Interviewer: The target is a Cupin 2 conserved barrel domain-containing protein from Chlamydomonas, possibly just one domain of it. The site is a largely hydrophobic stretch of beta strands, bordered by a helix and loops carrying acidic residues.

The target's sequence: MDMSSVAEGEATAYRDGRGAIYKFKLGEGVFVNMYFTKAGYRRSGDLHDCNQYDVVLQGRTRLRMLDPHTGSEVVQEYGANDFIVIPARTPHMFEFLEDNYLLEWWDDTFKAWYYKPYRSMIEAGLPLADTEGRDLSLLARPAA

The starting design, an 82-residue minibinder: MEELFNKIADLLIEIKTNDPSKKERKKLFKELYEVLKELYDKASEESKFVVKLLKYAIYRIIFKKYGDDDSVKEFKEYLKDI

This is the structural model for those sequences.
Amino acid sequence: MDMSSVAEGEATAYRDGRGAIYKFKLGEGVFVNMYFTKAGYRRSGDLHDCNQYDVVLQGRTRLRMLDPHTGSEVVQEYGANDFIVIPARTPHMFEFLEDNYLLEWWDDTFKAWYYKPYRSMIEAGLPLADTEGRDLSLLARPAA
Amino acid sequence: MEELFNKIADLLIEIKTNDPSKKERKKLFKELYEVLKELYDKASEESKFVVKLLKYAIYRIIFKKYGDDDSVKEFKEYLKDI
């Protein structure tokens, strides 16, 4: 399946140095997003007040999530044909190990709040090797 | 449409977290087909391709877990008209 051809015919595309975001409007207020992200880059660095769902269409990603109940970081790798649930109020960050396509949607009105520890890494362009094998929850402790 | 995407997510979560019997799987896969068909029928012509991407991804998720047993073959047959 040719992912790039689909995106050009179906959606508004937002492009930058990391790749592209394709937003597909399926009805009033209903969206599904597809993300293309080059290997070595990150996305997200945020949380929502609803559940997020992702399907990996192609490539591998390392997903970091802070468990909202324990504050512990869970790190998992996902590849093609994996289905991911990111619960409400869960800070998360995707680290892309290969050129990657994700389909993504939410179960309620989309709102996003940046989670600074993750978001700052994305904005600084920190190499993926710098976070490989690390537990980032210790860096994410909130100021009292 | 939002409700239909939420139903798909609920069904996929059930498949991922439980180990349904063949009888239960046939019911779940028929529900998945019915939701996908409704999404497809309601989507604009420009957006129907996104529903097809979702259909193929769901089939591959299910095939990865169960292989090509009778329940998955039946599901594949349902999906032909989307």

Designer: Every structure and outcome here is a computed view of the interface, with nothing measured in a lab. Each round makes swaps in the template, meaning the best design so far.

Interviewer: What does F5V/V50L do to binding strength?

Designer: Predicted strength falls sharply, so the template stays. Binder Phe5 originally rests on target Leu26, Val32 and Trp105, and binder Val50 on target Phe24 and Val32. The variant cannot be placed reliably on the target, so there are no new contacts to read, and neither swap can be blamed alone.

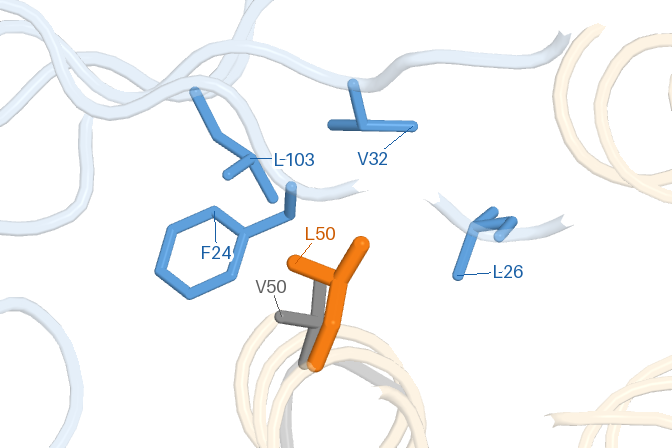
V50L beside target Phe24, Leu26, Val32 and Leu103, with the old side chain gray, the new one orange and target residues blue. Only one of the repeated predictions is pictured each time, with dashes for its possible hydrogen bonds; the description keeps to bonds found in a majority of the models.

Interviewer: Should M1P bind worse than the template?

Designer: No, it is predicted to bind about the same, and is not kept. Binder Met1 lies against target Leu26, whereas proline only grazes target Val30. That contact at the tip of the chain seems dispensable.

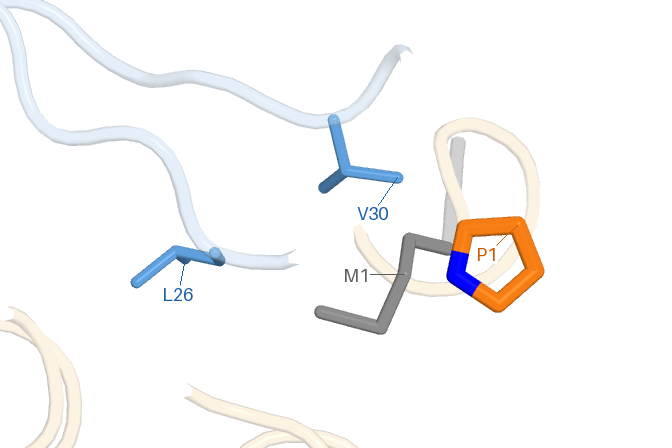
M1P near target Leu26 and Val30.

Interviewer: Does E2V/N6K enhance binding?

Designer: No, modelled binding is essentially unaltered, and the template stands. Binder Glu2 touches target Val30 near the similarly negative Asp108; valine removes that charge and touches target Val30 and Asp107. Binder Lys6 still meets target Asp107 but lacks the asparagine's hydrogen bond to its backbone. A gain and a loss may cancel, or both may be minor.

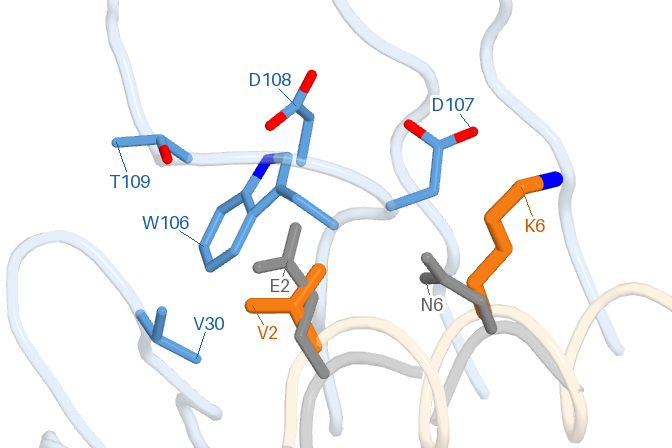
E2V/N6K with target Val30, Asp107 and Asp108.

Interviewer: Should I expect F5M to leave binding intact, or change it?

Designer: Expect a change for the better. Binder Met5 keeps the phenylalanine's contacts with target Leu26 and Trp105, gives up Val32, and hydrogen-bonds to Trp105 through its own backbone. Binder Val50 also gains target Leu26, and binder Lys64 gains target Asn81. A flexible hydrophobic chain may settle here more easily than a rigid ring. F5M joins the template.

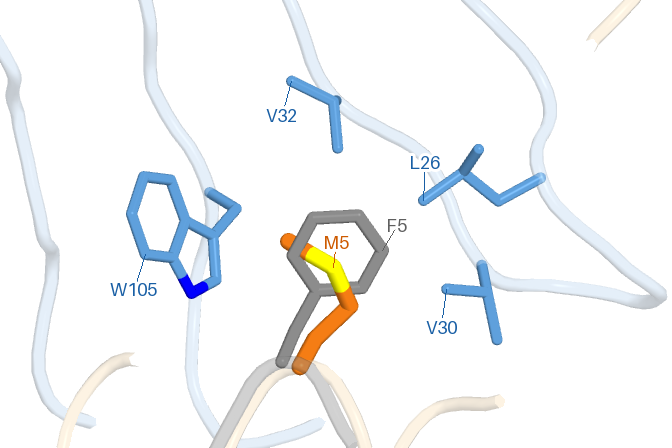
F5M among target Leu26, Val30, Val32 and Trp105.

Interviewer: Is M5I/I8T a gain or a loss?

Designer: A predicted loss, so both are dropped. Binder Ile5 still reaches target Leu26 and Trp105, but the backbone hydrogen bond disappears. Binder position 8 only brushes that tryptophan, before and after. Isoleucine branches next to the backbone and may fit less easily than methionine, though the polar threonine could also unsettle the binder's helix.

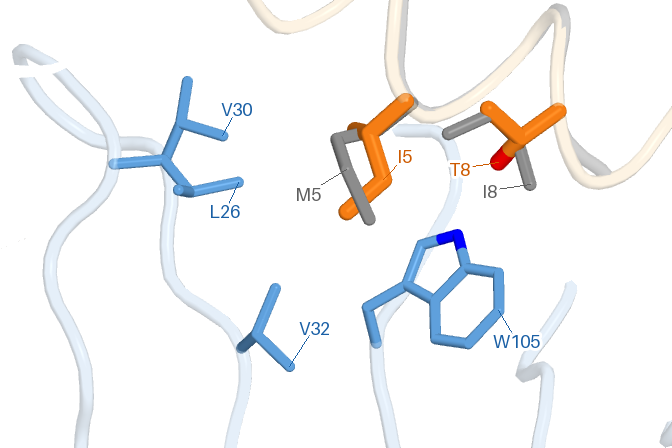
M5I/I8T with target Leu26, Val30, Val32 and Trp105.

Interviewer: How does L12F affect binding strength?

Designer: Computed strength drops a long way, and binder Leu12 stays. Both side chains lie against target Phe83, so the contacts do not explain it. The larger ring may be hard to accommodate; an aromatic neighbour does not guarantee useful stacking.

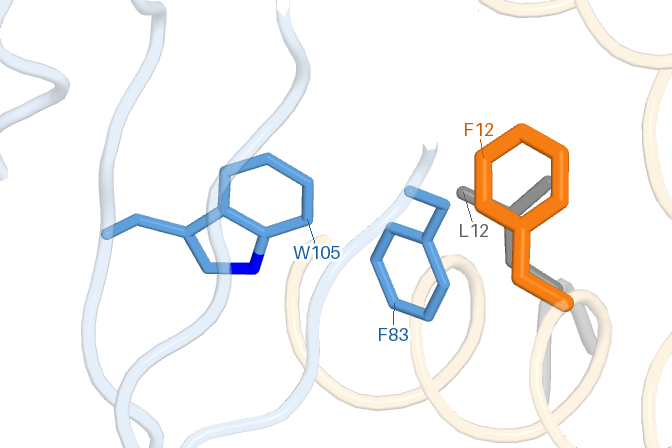
L12F beside target Phe83 and Trp105.

Interviewer: Would A9Y/S47D bind worse than the template?

Designer: Yes, far worse in the prediction, and it is discarded. Binder Ala9 nestles against target Tyr53 and Trp105, while binder Ser47 hydrogen-bonds to the backbone of target Lys25. No dependable bound arrangement emerges for the variant. Tyrosine might overfill the alanine's space, or aspartate might disrupt the serine's bond.

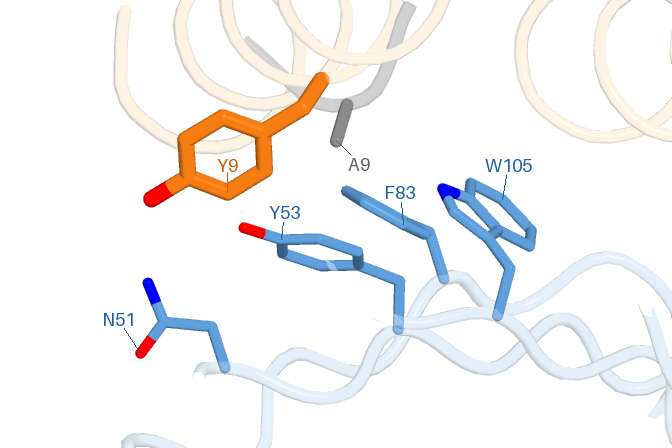
A9Y among target Asn51, Tyr53, Phe83 and Trp105.

Interviewer: Does L12I improve binding?

Designer: No, it greatly reduces predicted binding, so leucine remains. Binder position 12 touches target Phe83 either way. Binder Lys64 loses a hydrogen bond to the backbone of target Ala80, while binder Lys16 and Leu53 gain contact with target Phe83 and Met1, respectively. These mixed shifts do not readily account for so large a fall.

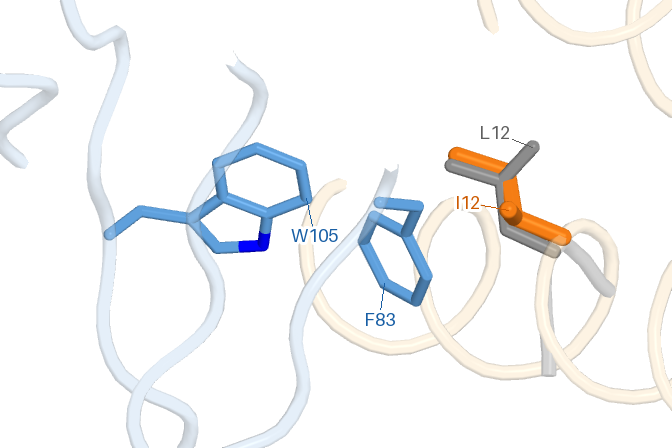
L12I beside target Phe83 and Trp105.

Interviewer: Will A9T/V50I leave binding as it is, or change it?

Designer: It changes modelled binding greatly for the better. Binder Thr9 keeps the alanine's contact with target Tyr53 and now hydrogen-bonds to Trp105, whose ring NH can partner a hydroxyl. Binder Ile50 meets target Phe24, Leu26 and Val32 as valine does, perhaps filling the space more fully with its extra carbon. Binder Leu12 also gains target Trp105, although binder Met5 and Asn6 lose their hydrogen bonds to the target. The credit cannot be divided, and both swaps enter the template.

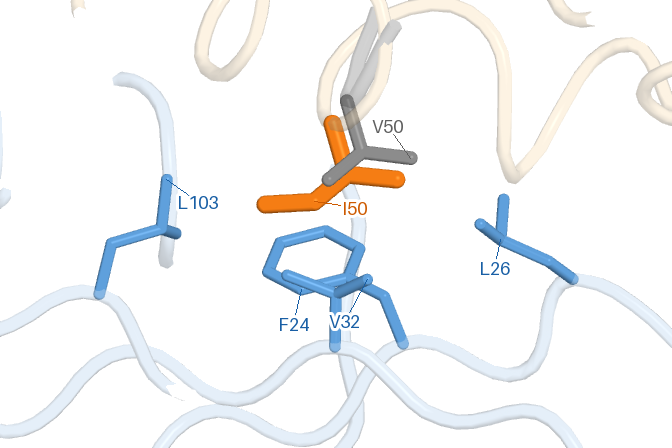
V50I among target Phe24, Leu26, Val32 and Leu103.

Interviewer: In your view, is L12V/I50V a gain or a loss?

Designer: A loss, by the prediction, and neither is kept. Shortened to valine, binder position 12 holds target Phe83 but no longer reaches Trp105. Binder position 50 retains target Phe24, Leu26 and Val32 with less bulk, and binder Lys16 loses its hydrogen bond to the backbone of target Phe83. Looser packing at either swapped position could be responsible.

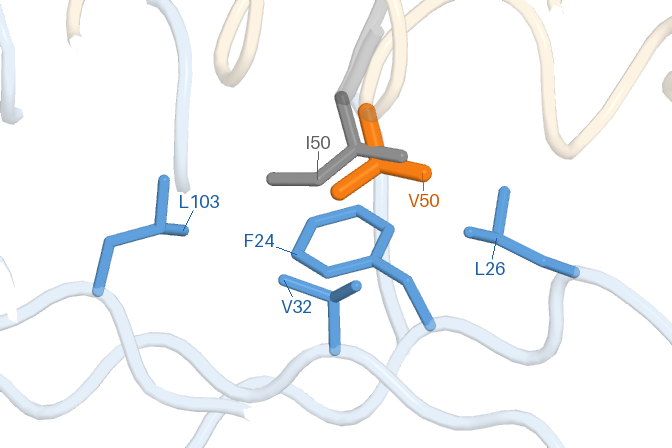
I50V among target Phe24, Leu26, Val32 and Leu103.

Interviewer: What is the impact of K64F?

Designer: Predicted strength is about unchanged, so lysine stays. Binder Lys64 hydrogen-bonds to the target's Ala80 backbone, touches its Asn81 and forms a salt bridge with its Asp82. Phenylalanine keeps only the Asn81 contact. Those polar links may be worth little overall, since water competes for the same groups.

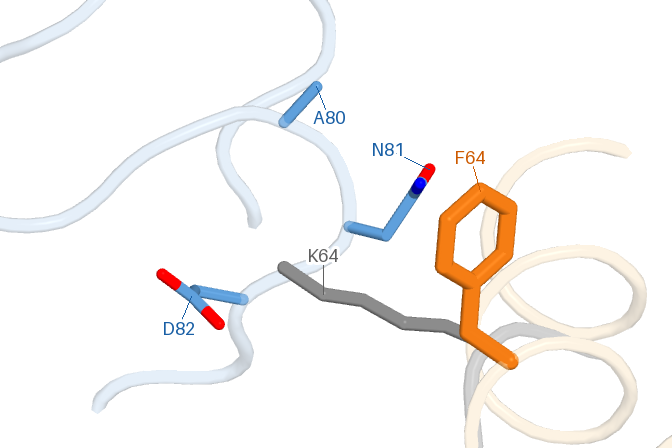
K64F next to target Ala80, Asn81 and Asp82.

Interviewer: Should A57I bind less well than the template?

Designer: Yes, it is expected to bind worse, and is set aside. Binder Ala57 skims target Val55, Leu57 and Leu103, while isoleucine presses against Val55, Leu57 and Asn81. However, binder Phe49 loses target Met1, and binder Leu54 loses target Trp105. Extra bulk may prop the helix away, gaining local contact at its neighbours' expense.

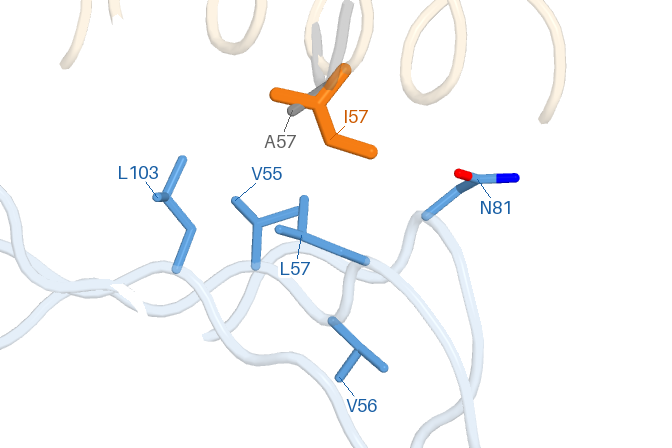
A57I with target Val55, Leu57, Asn81 and Leu103.

Interviewer: Does E46I/K64Y strengthen binding?

Designer: No, computed binding weakens, and the template holds. Binder Glu46 hardly reaches target Glu10 and Phe24; isoleucine sits against Glu10. Binder Tyr64 keeps target Asn81 but lacks the lysine's polar links. Binder Ser44 gains a hydrogen bond to the backbone of target Gly9, yet binder Phe49 loses target Met1, Val6 and Glu10. Since an aromatic at binder position 64 is tolerated in K64F, I suspect E46I, but it is not isolated.

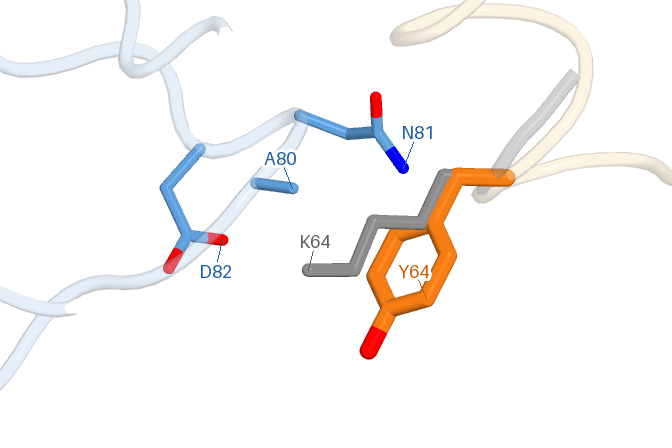
K64Y next to target Ala80, Asn81 and Asp82.

Interviewer: Should binding stay intact with M5V/R60L, or change?

Designer: It is predicted to change much for the worse, so neither carries forward. Binder Met5 spans target Leu26 and Trp105, but valine reaches only the tryptophan. Binder position 60 touches target Asn81 as either arginine or leucine. Lost reach is a plausible cause, though removing the arginine's charge could matter too.

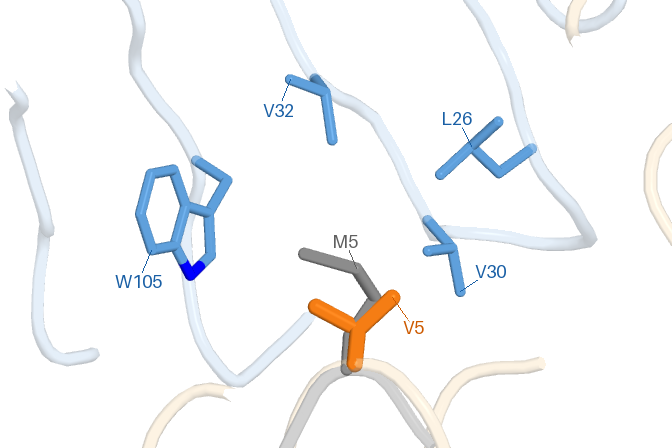
M5V among target Leu26, Val30, Val32 and Trp105.

Interviewer: Would you call L53H a gain or a loss?

Designer: Seemingly neither; the prediction is a wash, and leucine stays. Binder Leu53 contacts target Met1, Leu57 and Leu103, whereas histidine contacts target Met1 and Met34. Binder Ile50 trades target Leu26 for Met34 and Leu103, and binder Phe49 loses target Met1 and Glu10. This region appears able to rearrange at little cost.

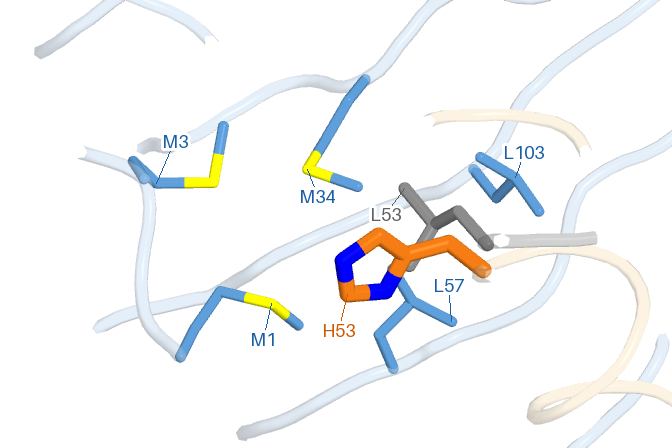
L53H with target Met1, Met3, Met34, Leu57 and Leu103.

Interviewer: What happens to binding strength with E2K/K16Y?

Designer: Predicted strength increases. Binder Glu2 puts a negative charge near target Asp108; lysine forms a salt bridge with it instead and also touches target Val30. Binder Tyr16 stays against target Phe83 but gives up the lysine's hydrogen bond to that backbone. Binder Leu54, Ala57 and Ile61 gain target Leu103, Val55 and Phe83, respectively. Turning repulsion into attraction is an appealing explanation, but the tyrosine may contribute. Both join the template.

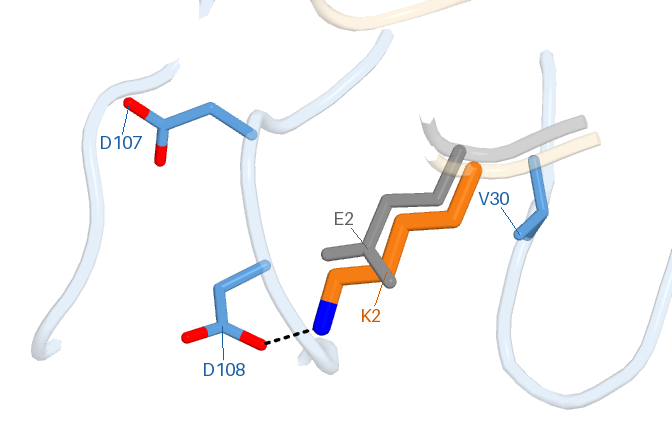
E2K near target Val30, Asp107 and Asp108.

Interviewer: Is L12V/R60L likely to bind worse than the template?

Designer: No, modelled binding is about the same, and the template is unchanged. Binder Val12 again keeps target Phe83 and loses Trp105, while binder Leu60 keeps target Asn81. Binder Asn6 regains its hydrogen bond to the backbone of target Asp107, perhaps compensating. This hints that I50V and M5V drive the losses in the earlier pairings, although the template differs.

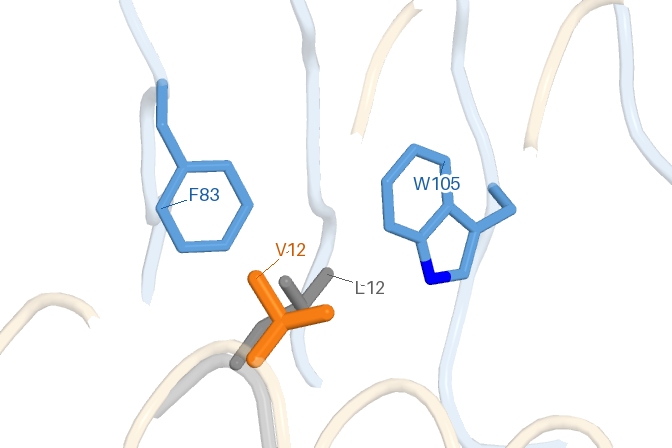
L12V beside target Phe83 and Trp105.

Interviewer: Which design is best overall?

Designer: The one carrying E2K/F5M/A9T/K16Y/V50I. It is predicted to bind far better than the start, with a confidently modelled interface.

Its sequence: MKELMNKITDLLIEIYTNDPSKKERKKLFKELYEVLKELYDKASEESKFIVKLLKYAIYRIIFKKYGDDDSVKEFKEYLKDI

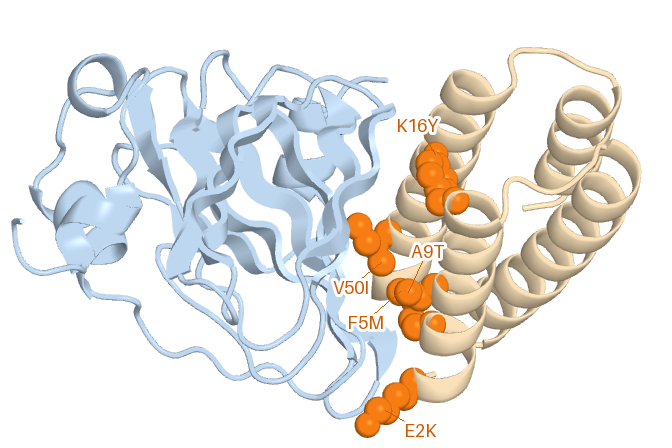
The whole final complex, with the target pale blue, the binder pale orange and side chains that differ from the start as orange spheres.

Interviewer: So what does this target want from a binder?

Designer: The predictions favor closely fitted hydrophobic side chains on the binder's first and third helices. At binder position 5, flexible methionine beats phenylalanine against target Leu26 and Trp105, and every variant with valine or isoleucine there fares worse, always alongside another swap. The largest gain pairs a small hydrogen-bonding threonine at binder position 9, facing target Trp105, with isoleucine at 50, facing target Phe24, Leu26 and Val32. A positive charge at binder position 2, near target Asp108, is favored together with tyrosine at 16, on target Phe83.

Leucine is the safest choice at binder position 12, where phenylalanine and isoleucine are very costly and valine is tolerated in one setting. Binder positions 1, 53, 60 and 64 look more forgiving. Elsewhere, the predictions favor restraint with bulk: keep binder Ala57 small, and avoid the A9Y/S47D and E46I/K64Y combinations.